The target is a YopX protein domain-containing protein from Acidaminococcus.

Target sequence: MRTIRFRGWSYEKEGWVYGDLKHVGESGTMIVDKSNYRYVVQPQSVGQYTGFTTKTAGDIYEGDILNSDDENLYLVMWDEESGQWCVVAPDDPSIGNALEDEVANAELIVVGTEYEAECLGRAPWKEEEGQQ

Starting minibinder sequence: DEEDEDLLAQIEDAAEFYLAVKKQIKNMLKRIRRKFPDGDSDDEELKMELARVKNFADEEFEIVLDLIEDEEEWELFLELIQ

This is the structural model for those sequences.
Amino acid sequence: MRTIRFRGWSYEKEGWVYGDLKHVGESGTMIVDKSNYRYVVQPQSVGQYTGFTTKTAGDIYEGDILNSDDENLYLVMWDEESGQWCVVAPDDPSIGNALEDEVANAELIVVGTEYEAECLGRAPWKEEEGQQ
Amino acid sequence: DEEDEDLLAQIEDAAEFYLAVKKQIKNMLKRIRRKFPDGDSDDEELKMELARVKNFADEEFEIVLDLIEDEEEWELFLELIQ
């Protein structure tokens, strides 16, 4: 049975909370943890557990920024065309691989998240001309 | 069999959300008091923390206000958050 789990950024905890996703109205967003505690979270921070867990990265979530055996950074995102999780270059989303392949072929570590990177003002993968 | 069940569920969700927001603001402010016990620092860090709490409250309470439209809904909501 596939594990269904979400995370979101909680101002109360100054960090990530994990559990079930609950919507309230059009824009209210909560994560309900396993103790049934409700955290109000930022909607744009919400990410889904990908189903992939490794010894070096732990549980891999949508929006994670990974580093592998090289110096490159990869963003975990859902690719709607192929219907799978992918890792992409943050500055060029057209360059990427299936997450399944990266998990199988590299040692991955989570170095941050897209949401946190925007809060820290570090986005080396966002460049000239292109926004997508 | 009526729209009353949908309305009750909406107002119950609004009350639950309100109470969650309220609790989280309280906890955020407790943390700020512990982190800045004297309040003597004129630093930008304290100001940023307080602004974050205010922005959170403004944004999230607006969601509550948008869910409650008429006097009967307000009366039910106020009863539920007691």
């Amino acid at each position: 049975m596939r594990t269904i789990r979400f995370r979101g950024w909680s101002y109360e905890k100054e960090g990530w909370v994990y559990g079930d996703l609950k919507h309230v109205g059009e824009s209210g967003t909560m994560i309900v943890d396993k103790s049934n505690y409700r955290y109000v979270v930022q909607p744009q921070s919400v990410g889904q557990y990908t189903g992939f867990t490794t010894k070096t990265a732990g549980d891999i979530y949508e929006g994670d920024i990974l580093n592998s055996d090289d110096e490159n950074l990869y963003l975990v995102m859902w690719d709607e065309e192929s219907g799978q999780w992918c890792v992409v270059a943050p500055d060029d989303p057209s360059i990427g691989n299936a997450l399944e392949d990266e998990v199988a072929n590299a040692e991955l570590i989570v170095v941050g998240t897209e949401y946190e990177a925007e809060c820290l003002g570090r986005a080396p993968w966002k460049e000239e001309e292109g926004q997508q | 069999d009526e729209e009353d069940e949908d309305l009750l569920a909406q107002i119950e969700d609004a009350a639950e959300f309100y109470l969650a927001v309220k609790k989280q603001i309280k906890n955020m402010l407790k943390r700020i008091r512990r982190k800045f016990p004297d309040g003597d620092s004129d630093d930008e860090e304290l100001k940023m923390e307080l602004a974050r709490v205010k922005n959170f409250a403004d944004e999230e309470f607006e969601i509550v206000l948008d869910l409650i439209e008429d006097e009967e809904e307000w009366e039910l909501f106020l009863e539920l958050i007691q």

All structures and effects on binding described here come from computed models of the complex, not from measurements.

The first variant changed Glu59 to Gly in the binder's second helix, and it ranked about level with the starting design. The glutamate had only grazed the target's Gln42, and glycine made no lasting contact. This side chain seemed to contribute little, and the starting design remained the incumbent.

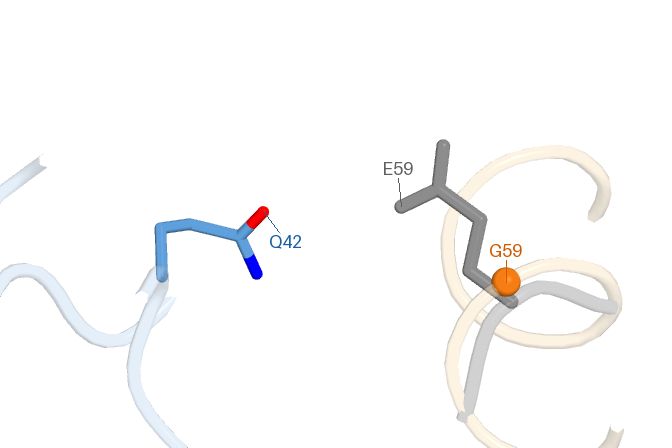
Glu59 to Gly near Gln42, with the old side chain in gray, the new one in orange and target residues in blue. These views use one predicted model apiece and draw its polar contacts as dashes; the discussion ignores those that don't recur across predictions.

Glu16 to Arg together with Arg31 to Met, both in the first helix, gave a far poorer predicted binder. Glu16 had formed salt bridges with the target's Lys22 and Arg38 while resting against Met30 and Arg38. Arg31 had paired with the target's Glu14 and hydrogen-bonded to the Glu12 backbone. The variant could not be placed reliably. Putting a positive charge beside positive partners while removing a distant salt bridge plausibly weakened both ends of the site.

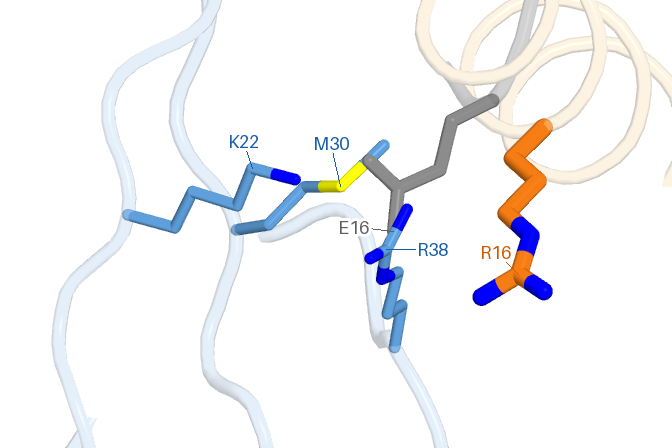
Glu16 to Arg, with the target's Lys22, Met30 and Arg38.

Combining Glu16 to Leu with Gln24 to Leu was strongly disfavored by the calculation. Gln24, midway along the first helix, had lain against the target's Glu12, Tyr39 and Val40 and hydrogen-bonded to the backbone of Arg38 and Val40. Leucine can supply neither those bonds nor the charge of Glu16. No trustworthy binding mode emerged, and the blame could not be divided between the substitutions.

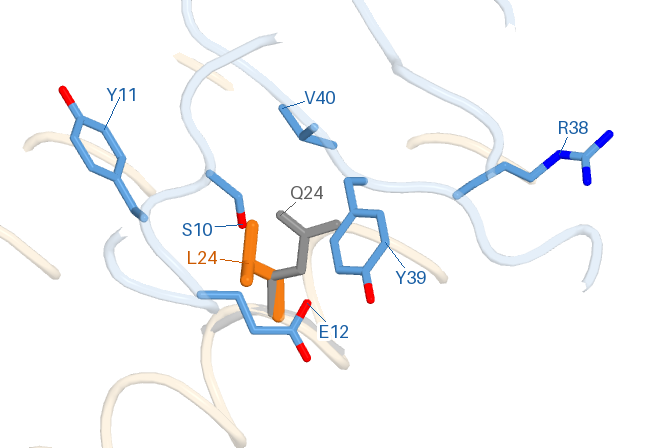
Gln24 to Leu, laid onto the earlier pose, with the target's Ser10, Tyr11, Glu12, Arg38, Tyr39 and Val40.

Asp13 to Ala with Val21 to Ile, again in the first helix, also ranked far worse. Asp13 had made a salt bridge with the target's Lys22, and Val21 had touched the target's Val40. Alanine gave up the charge and isoleucine may have crowded the contact, but the modelled complex was too uncertain to show which mattered.

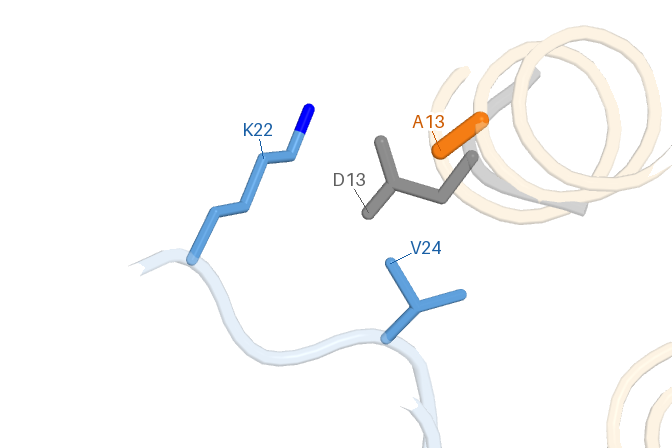
Asp13 to Ala, laid onto the earlier pose, with the target's Lys22 and Val24.

Phe17 to Trp made the binder a poorer predicted partner. This first-helix phenylalanine covered a largely nonpolar patch formed by the target's Val24, Gly28, Met30 and Val40. Tryptophan kept those contacts and reached Thr29, but in the binder's second helix Arg52 lost touch with the target's Tyr11, and Ile63 with Gly28. The larger ring may have nudged that helix away.

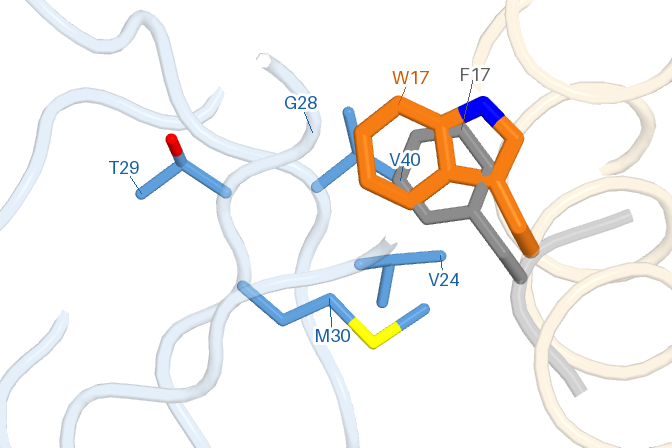
Phe17 to Trp, with the target's Val24, Gly28, Thr29, Met30 and Val40.

Farther along the first helix, Asn27 to Arg was predicted to destabilize the complex. Asparagine had both touched and hydrogen-bonded to Glu12 in a target loop. Arginine stayed against Glu12 but formed no hydrogen bond or salt bridge, and the binder's Arg52 came off the target's Tyr11. A complementary charge was apparently no replacement for a short polar group in the right place.

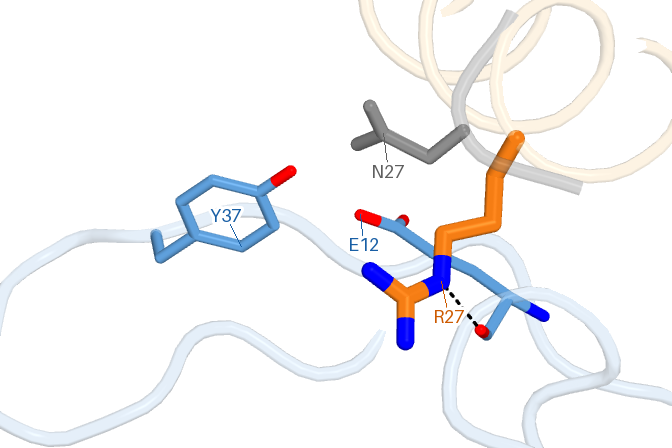
Asn27 to Arg, with the target's Glu12 and Tyr37.

Changing Asp13 to Phe on its own ranked far below the incumbent. The salt bridge to the target's Lys22 was no longer possible, and the model found no dependable placement for the binder. Since the earlier variant with alanine here had also fared badly, loss of the negative charge was a reasonable common explanation.

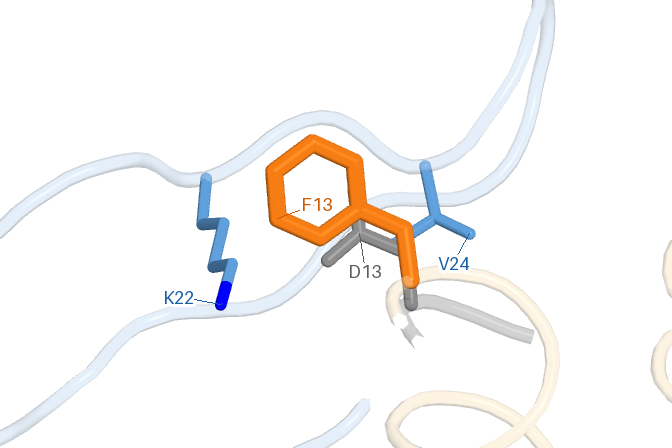
Asp13 to Phe, with the target's Lys22 and Val24.

The calculation disfavored Asn27 to Phe. The ring leaned on the target's Glu12 but could not hydrogen-bond to it. Nearby, the binder's Gln24 lost its bond to the target's Arg38 backbone and its contact with Tyr39. The binder's Lys23 gained a hydrogen bond to the target's Tyr37, and Glu49 moved clear of the target's like-charged Glu14, evidently without making up the difference. Both replacements of Asn27 had thus forfeited its bond to Glu12.

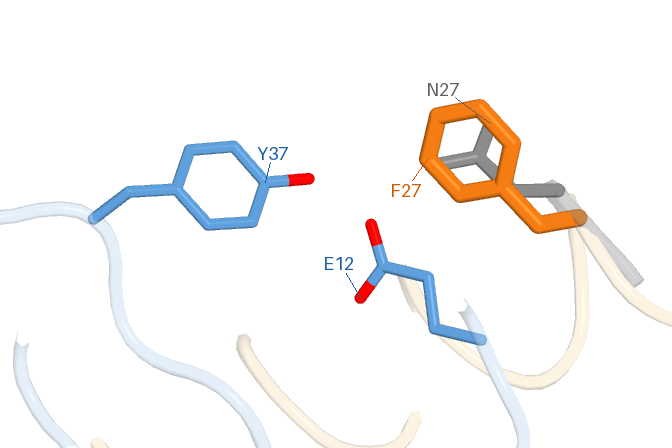
Asn27 to Phe, with the target's Glu12 and Tyr37.

Arg31 to Met, this time alone, ranked worse. Methionine made no steady contact, so the salt bridge to the target's Glu14 and the bond to the Glu12 backbone disappeared, along with the binder's Arg52 contact on Tyr11. The drop was smaller than when Glu16 to Arg accompanied it, suggesting that the charge reversal had done additional harm.

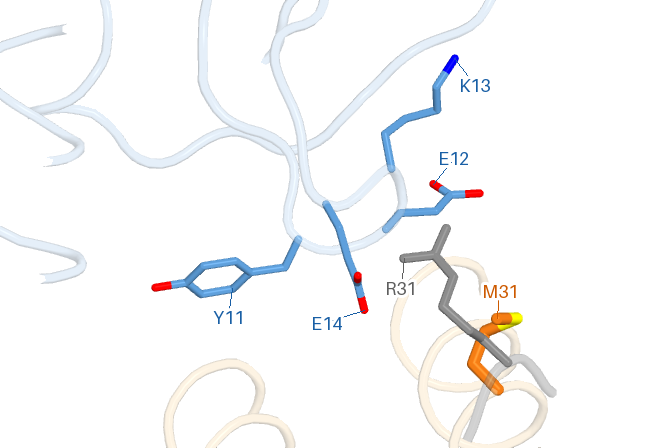
Arg31 to Met, with the target's Tyr11, Glu12, Lys13 and Glu14.

A variant carrying Ala20 to Gly in the first helix and Arg52 to Gln in the second was a much poorer predicted binder. Ala20 had sat just within reach of the target's Met30, Arg38 and Val40, while Arg52 had rested on Tyr11. Glycine tends to loosen a helix, and glutamine is shorter than arginine and uncharged. Either could have contributed, as no reliable arrangement was available to inspect.

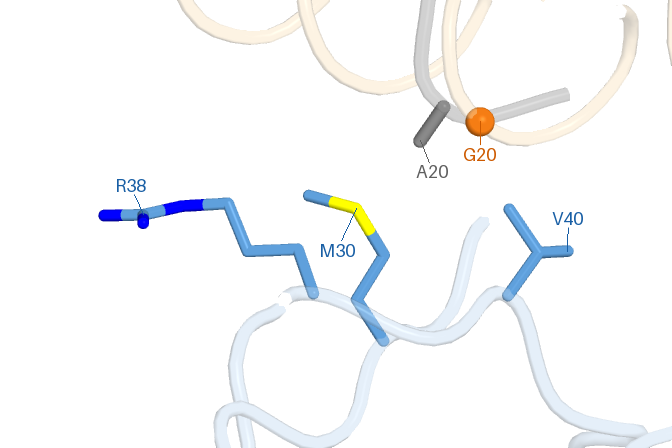
Ala20 to Gly, with the target's Met30, Arg38 and Val40.

Glu16 to Asp with Arg31 to Tyr was disfavored. Aspartate preserved the salt bridges to the target's Lys22 and Arg38 but fell short of Met30, and tyrosine only brushed Glu14. The binder's Val21 and Gln24 also lost, respectively, a contact and a backbone hydrogen bond with the target's Val40, and Arg52 left Tyr11. Because removing Arg31 had already been costly alone, the shorter acid was not necessarily responsible.

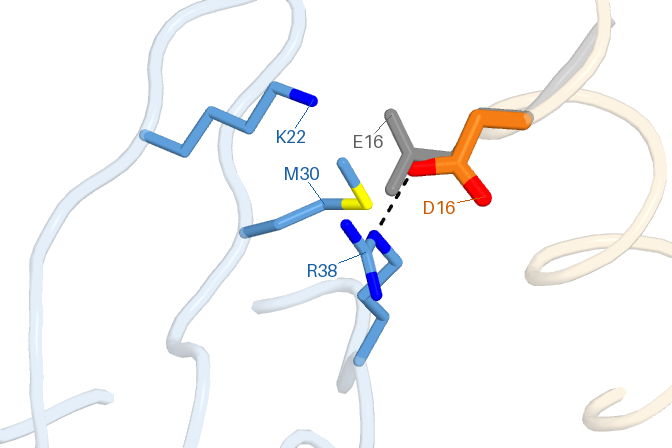
Glu16 to Asp, with the target's Lys22, Met30 and Arg38.

Pairing Glu16 to Ser with Gln24 to Arg was predicted to destabilize the complex severely. Serine lacks the charge and reach to pair with the target's Lys22 and Arg38, and arginine was probably too bulky for the place where Gln24 met the target backbone. These remained chemical guesses, since the binding mode was unresolved.

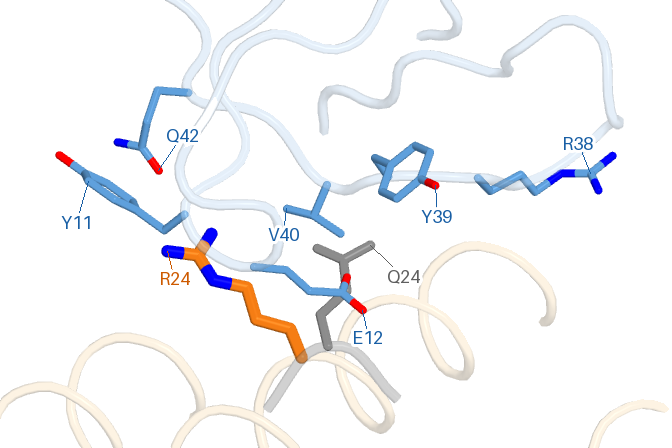
Gln24 to Arg, with the target's Tyr11, Glu12, Arg38, Tyr39, Val40 and Gln42.

Leu67 to Ile, near the end of the second helix, left the ranking essentially unchanged. Isoleucine settled against the target's Val24 and Gly25, which leucine had only skimmed. Closer packing at this edge brought no evident benefit, and the substitution was not kept.

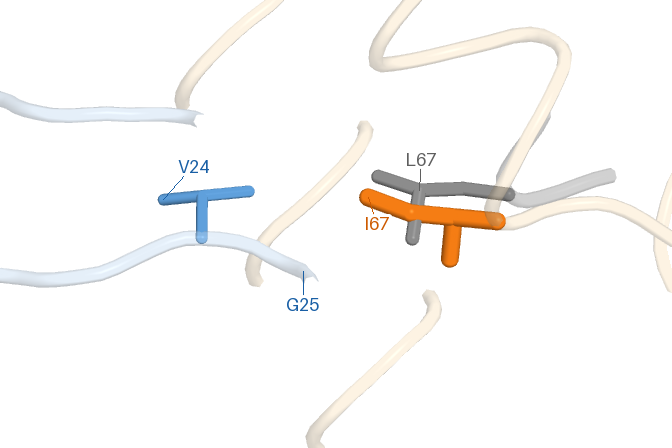
Leu67 to Ile, with the target's Val24 and Gly25.

Lys23 to Asp in the first helix, together with Glu69 to Lys in a binder loop, produced a far better predicted binder. Lys23 had simply lain against the target's Tyr37, whereas aspartate hydrogen-bonded to it, despite coming close to the like-charged Glu12. Position 69 had no steady target contact before or after. The new bond was the visible explanation, though the pair did not isolate it. This variant became the incumbent, with both substitutions carried forward.

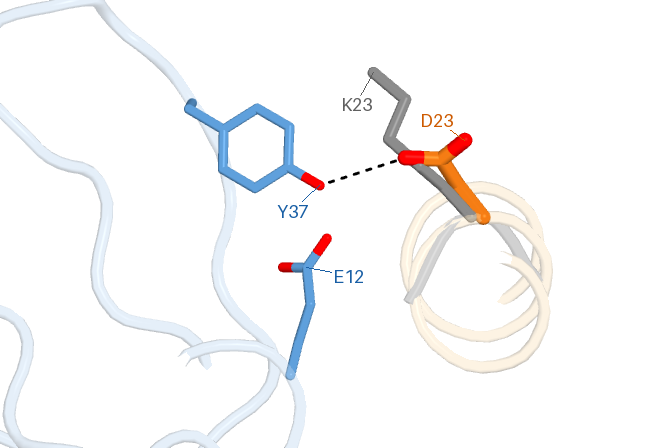
Lys23 to Asp, with the target's Glu12 and Tyr37.

On that background, Gln24 to Asn ranked better. The shorter amide kept the hydrogen bonds to the target's Arg38 and Val40 backbone and added bonds to Glu12 and Tyr37, while giving up packing on Tyr39 and Val40. The binder's Asn27 now also bonded to Tyr37, and Asp23 traded its side-chain bond for packing on that ring, escaping the repulsion from Glu12. The binder's Glu16 drew closer to the target's Lys22, although Val21 left Val40. The richer polar network probably explained the gain, and this variant took over as the incumbent.

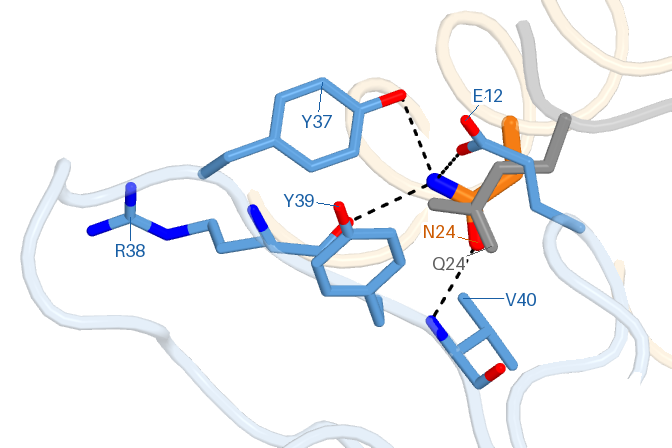
Gln24 to Asn, with the target's Glu12, Tyr37, Arg38, Tyr39 and Val40.

Reverting Asn24 to Gln while changing Leu67 to His ranked far worse. Glutamine resumed its old contacts, and positions 24 and 27 lost their bonds to the target's Tyr37, with position 24 also losing its bond to Glu12. Histidine touched the target's Val24 and hydrogen-bonded to the Gly25 backbone. The drop was steeper than the reversion alone would suggest, so histidine may have added a cost, though its contacts did not reveal one.

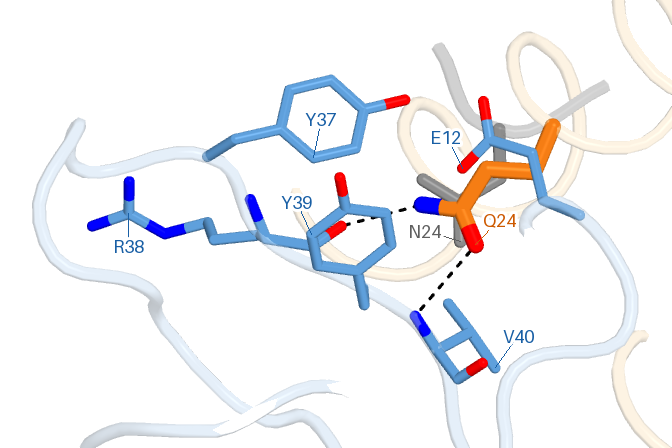
Asn24 to Gln, with the target's Glu12, Tyr37, Arg38, Tyr39 and Val40.

Asn24 to Gln combined with Lys69 to Glu was a poorer predicted binder than the incumbent. The Asn24 network again came apart, even though the binder's Asp23 recovered its side-chain bond to the target's Tyr37 and Val21 returned to Val40. Position 69 still made no regular contact. Losing asparagine could account for the result, leaving the value of Lys69 unsettled.

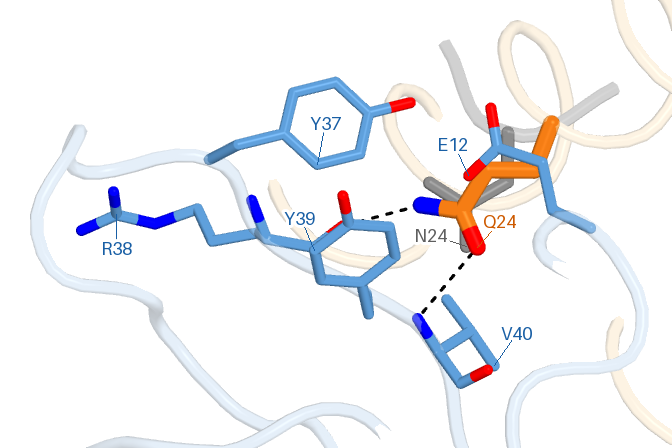
Asn24 to Gln, shown among the target's Glu12, Tyr37, Arg38, Tyr39 and Val40.

The calculation disfavored Glu16 to Thr with Phe56 to Tyr. Threonine touched only the target's Arg38, losing the salt bridges and the packing on Lys22 and Met30. In the second helix, Tyr56 lay against the target's Tyr11 and Val40 just as phenylalanine had. The binder's Arg52 also lost its bond to the Tyr11 backbone, and Asn24 eased away from Glu12. The missing acid seemed the likelier cause, although neither substitution was tested alone.

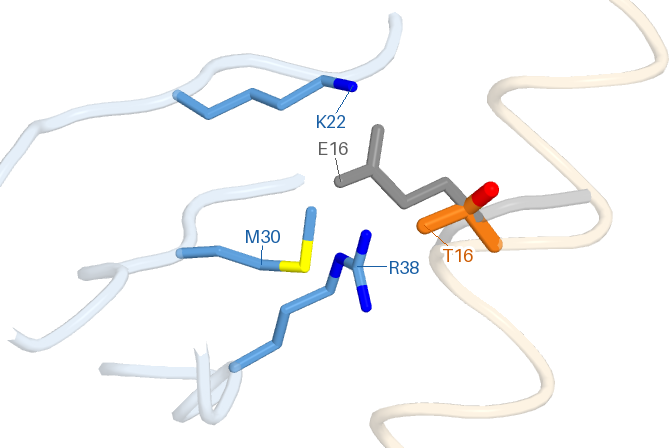
Glu16 to Thr, with the target's Lys22, Met30 and Arg38.

Phe17 to Tyr ranked on a par with the incumbent and was not kept. Tyrosine covered the same target patch, reached Thr29 and hydrogen-bonded to its backbone. The patch apparently accepted a hydroxyl more readily than the bulk of tryptophan, but the added bond may only have repaid the cost of taking that hydroxyl out of water.

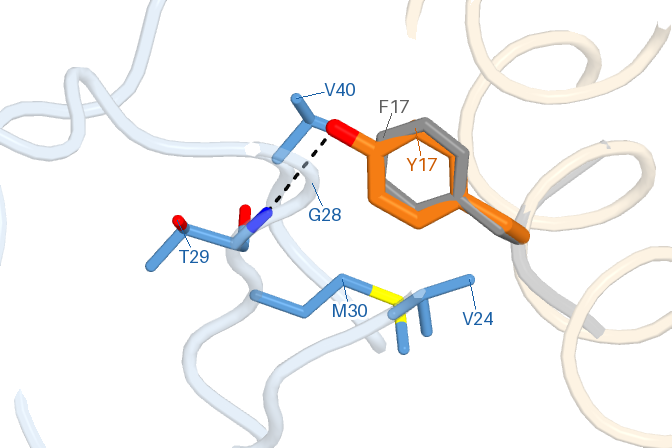
Phe17 to Tyr, with the target's Val24, Gly28, Thr29, Met30 and Val40.

The best design overall carried Lys23 to Asp, Gln24 to Asn and Glu69 to Lys. It ranked far above the start, and its interface was predicted with confidence.

Final sequence: DEEDEDLLAQIEDAAEFYLAVKDNIKNMLKRIRRKFPDGDSDDEELKMELARVKNFADEEFEIVLDLIKDEEEWELFLELIQ

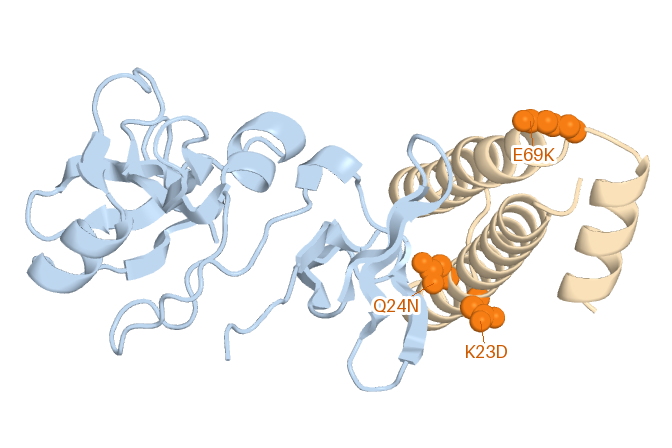
The whole final complex, with the target in pale blue, the binder in pale orange and the changed side chains as orange spheres.

The predictions favored a binder whose first helix matched a series of distinct target surfaces. Acids at binder positions 13 and 16 suited the target's Lys22 and Arg38, and phenylalanine or tyrosine at 17 suited the patch around Val24, Gly28, Met30 and Val40. In the middle, short polar residues were preferred: Asp23, introduced alongside Lys69, sat by the target's Tyr37, while Asn24 and Asn27 bonded to Glu12 and Tyr37, with Asn24 also holding the Arg38 and Val40 backbone. Arg31 supplied the positive charge for the target's Glu14. From the second helix, Arg52, Phe56 and Glu60 gathered around the target's Tyr11, though their individual worth was not established.

The calculation disfavored variants that removed the acids at 13 or 16, lost Arg31, or put tryptophan at 17 or bulky residues at 27, and it preferred asparagine to glutamine at 24. Extra contacts at the rim earned nothing by themselves, and the predictions favored compact side chains that placed their charges and hydrogen bonds accurately.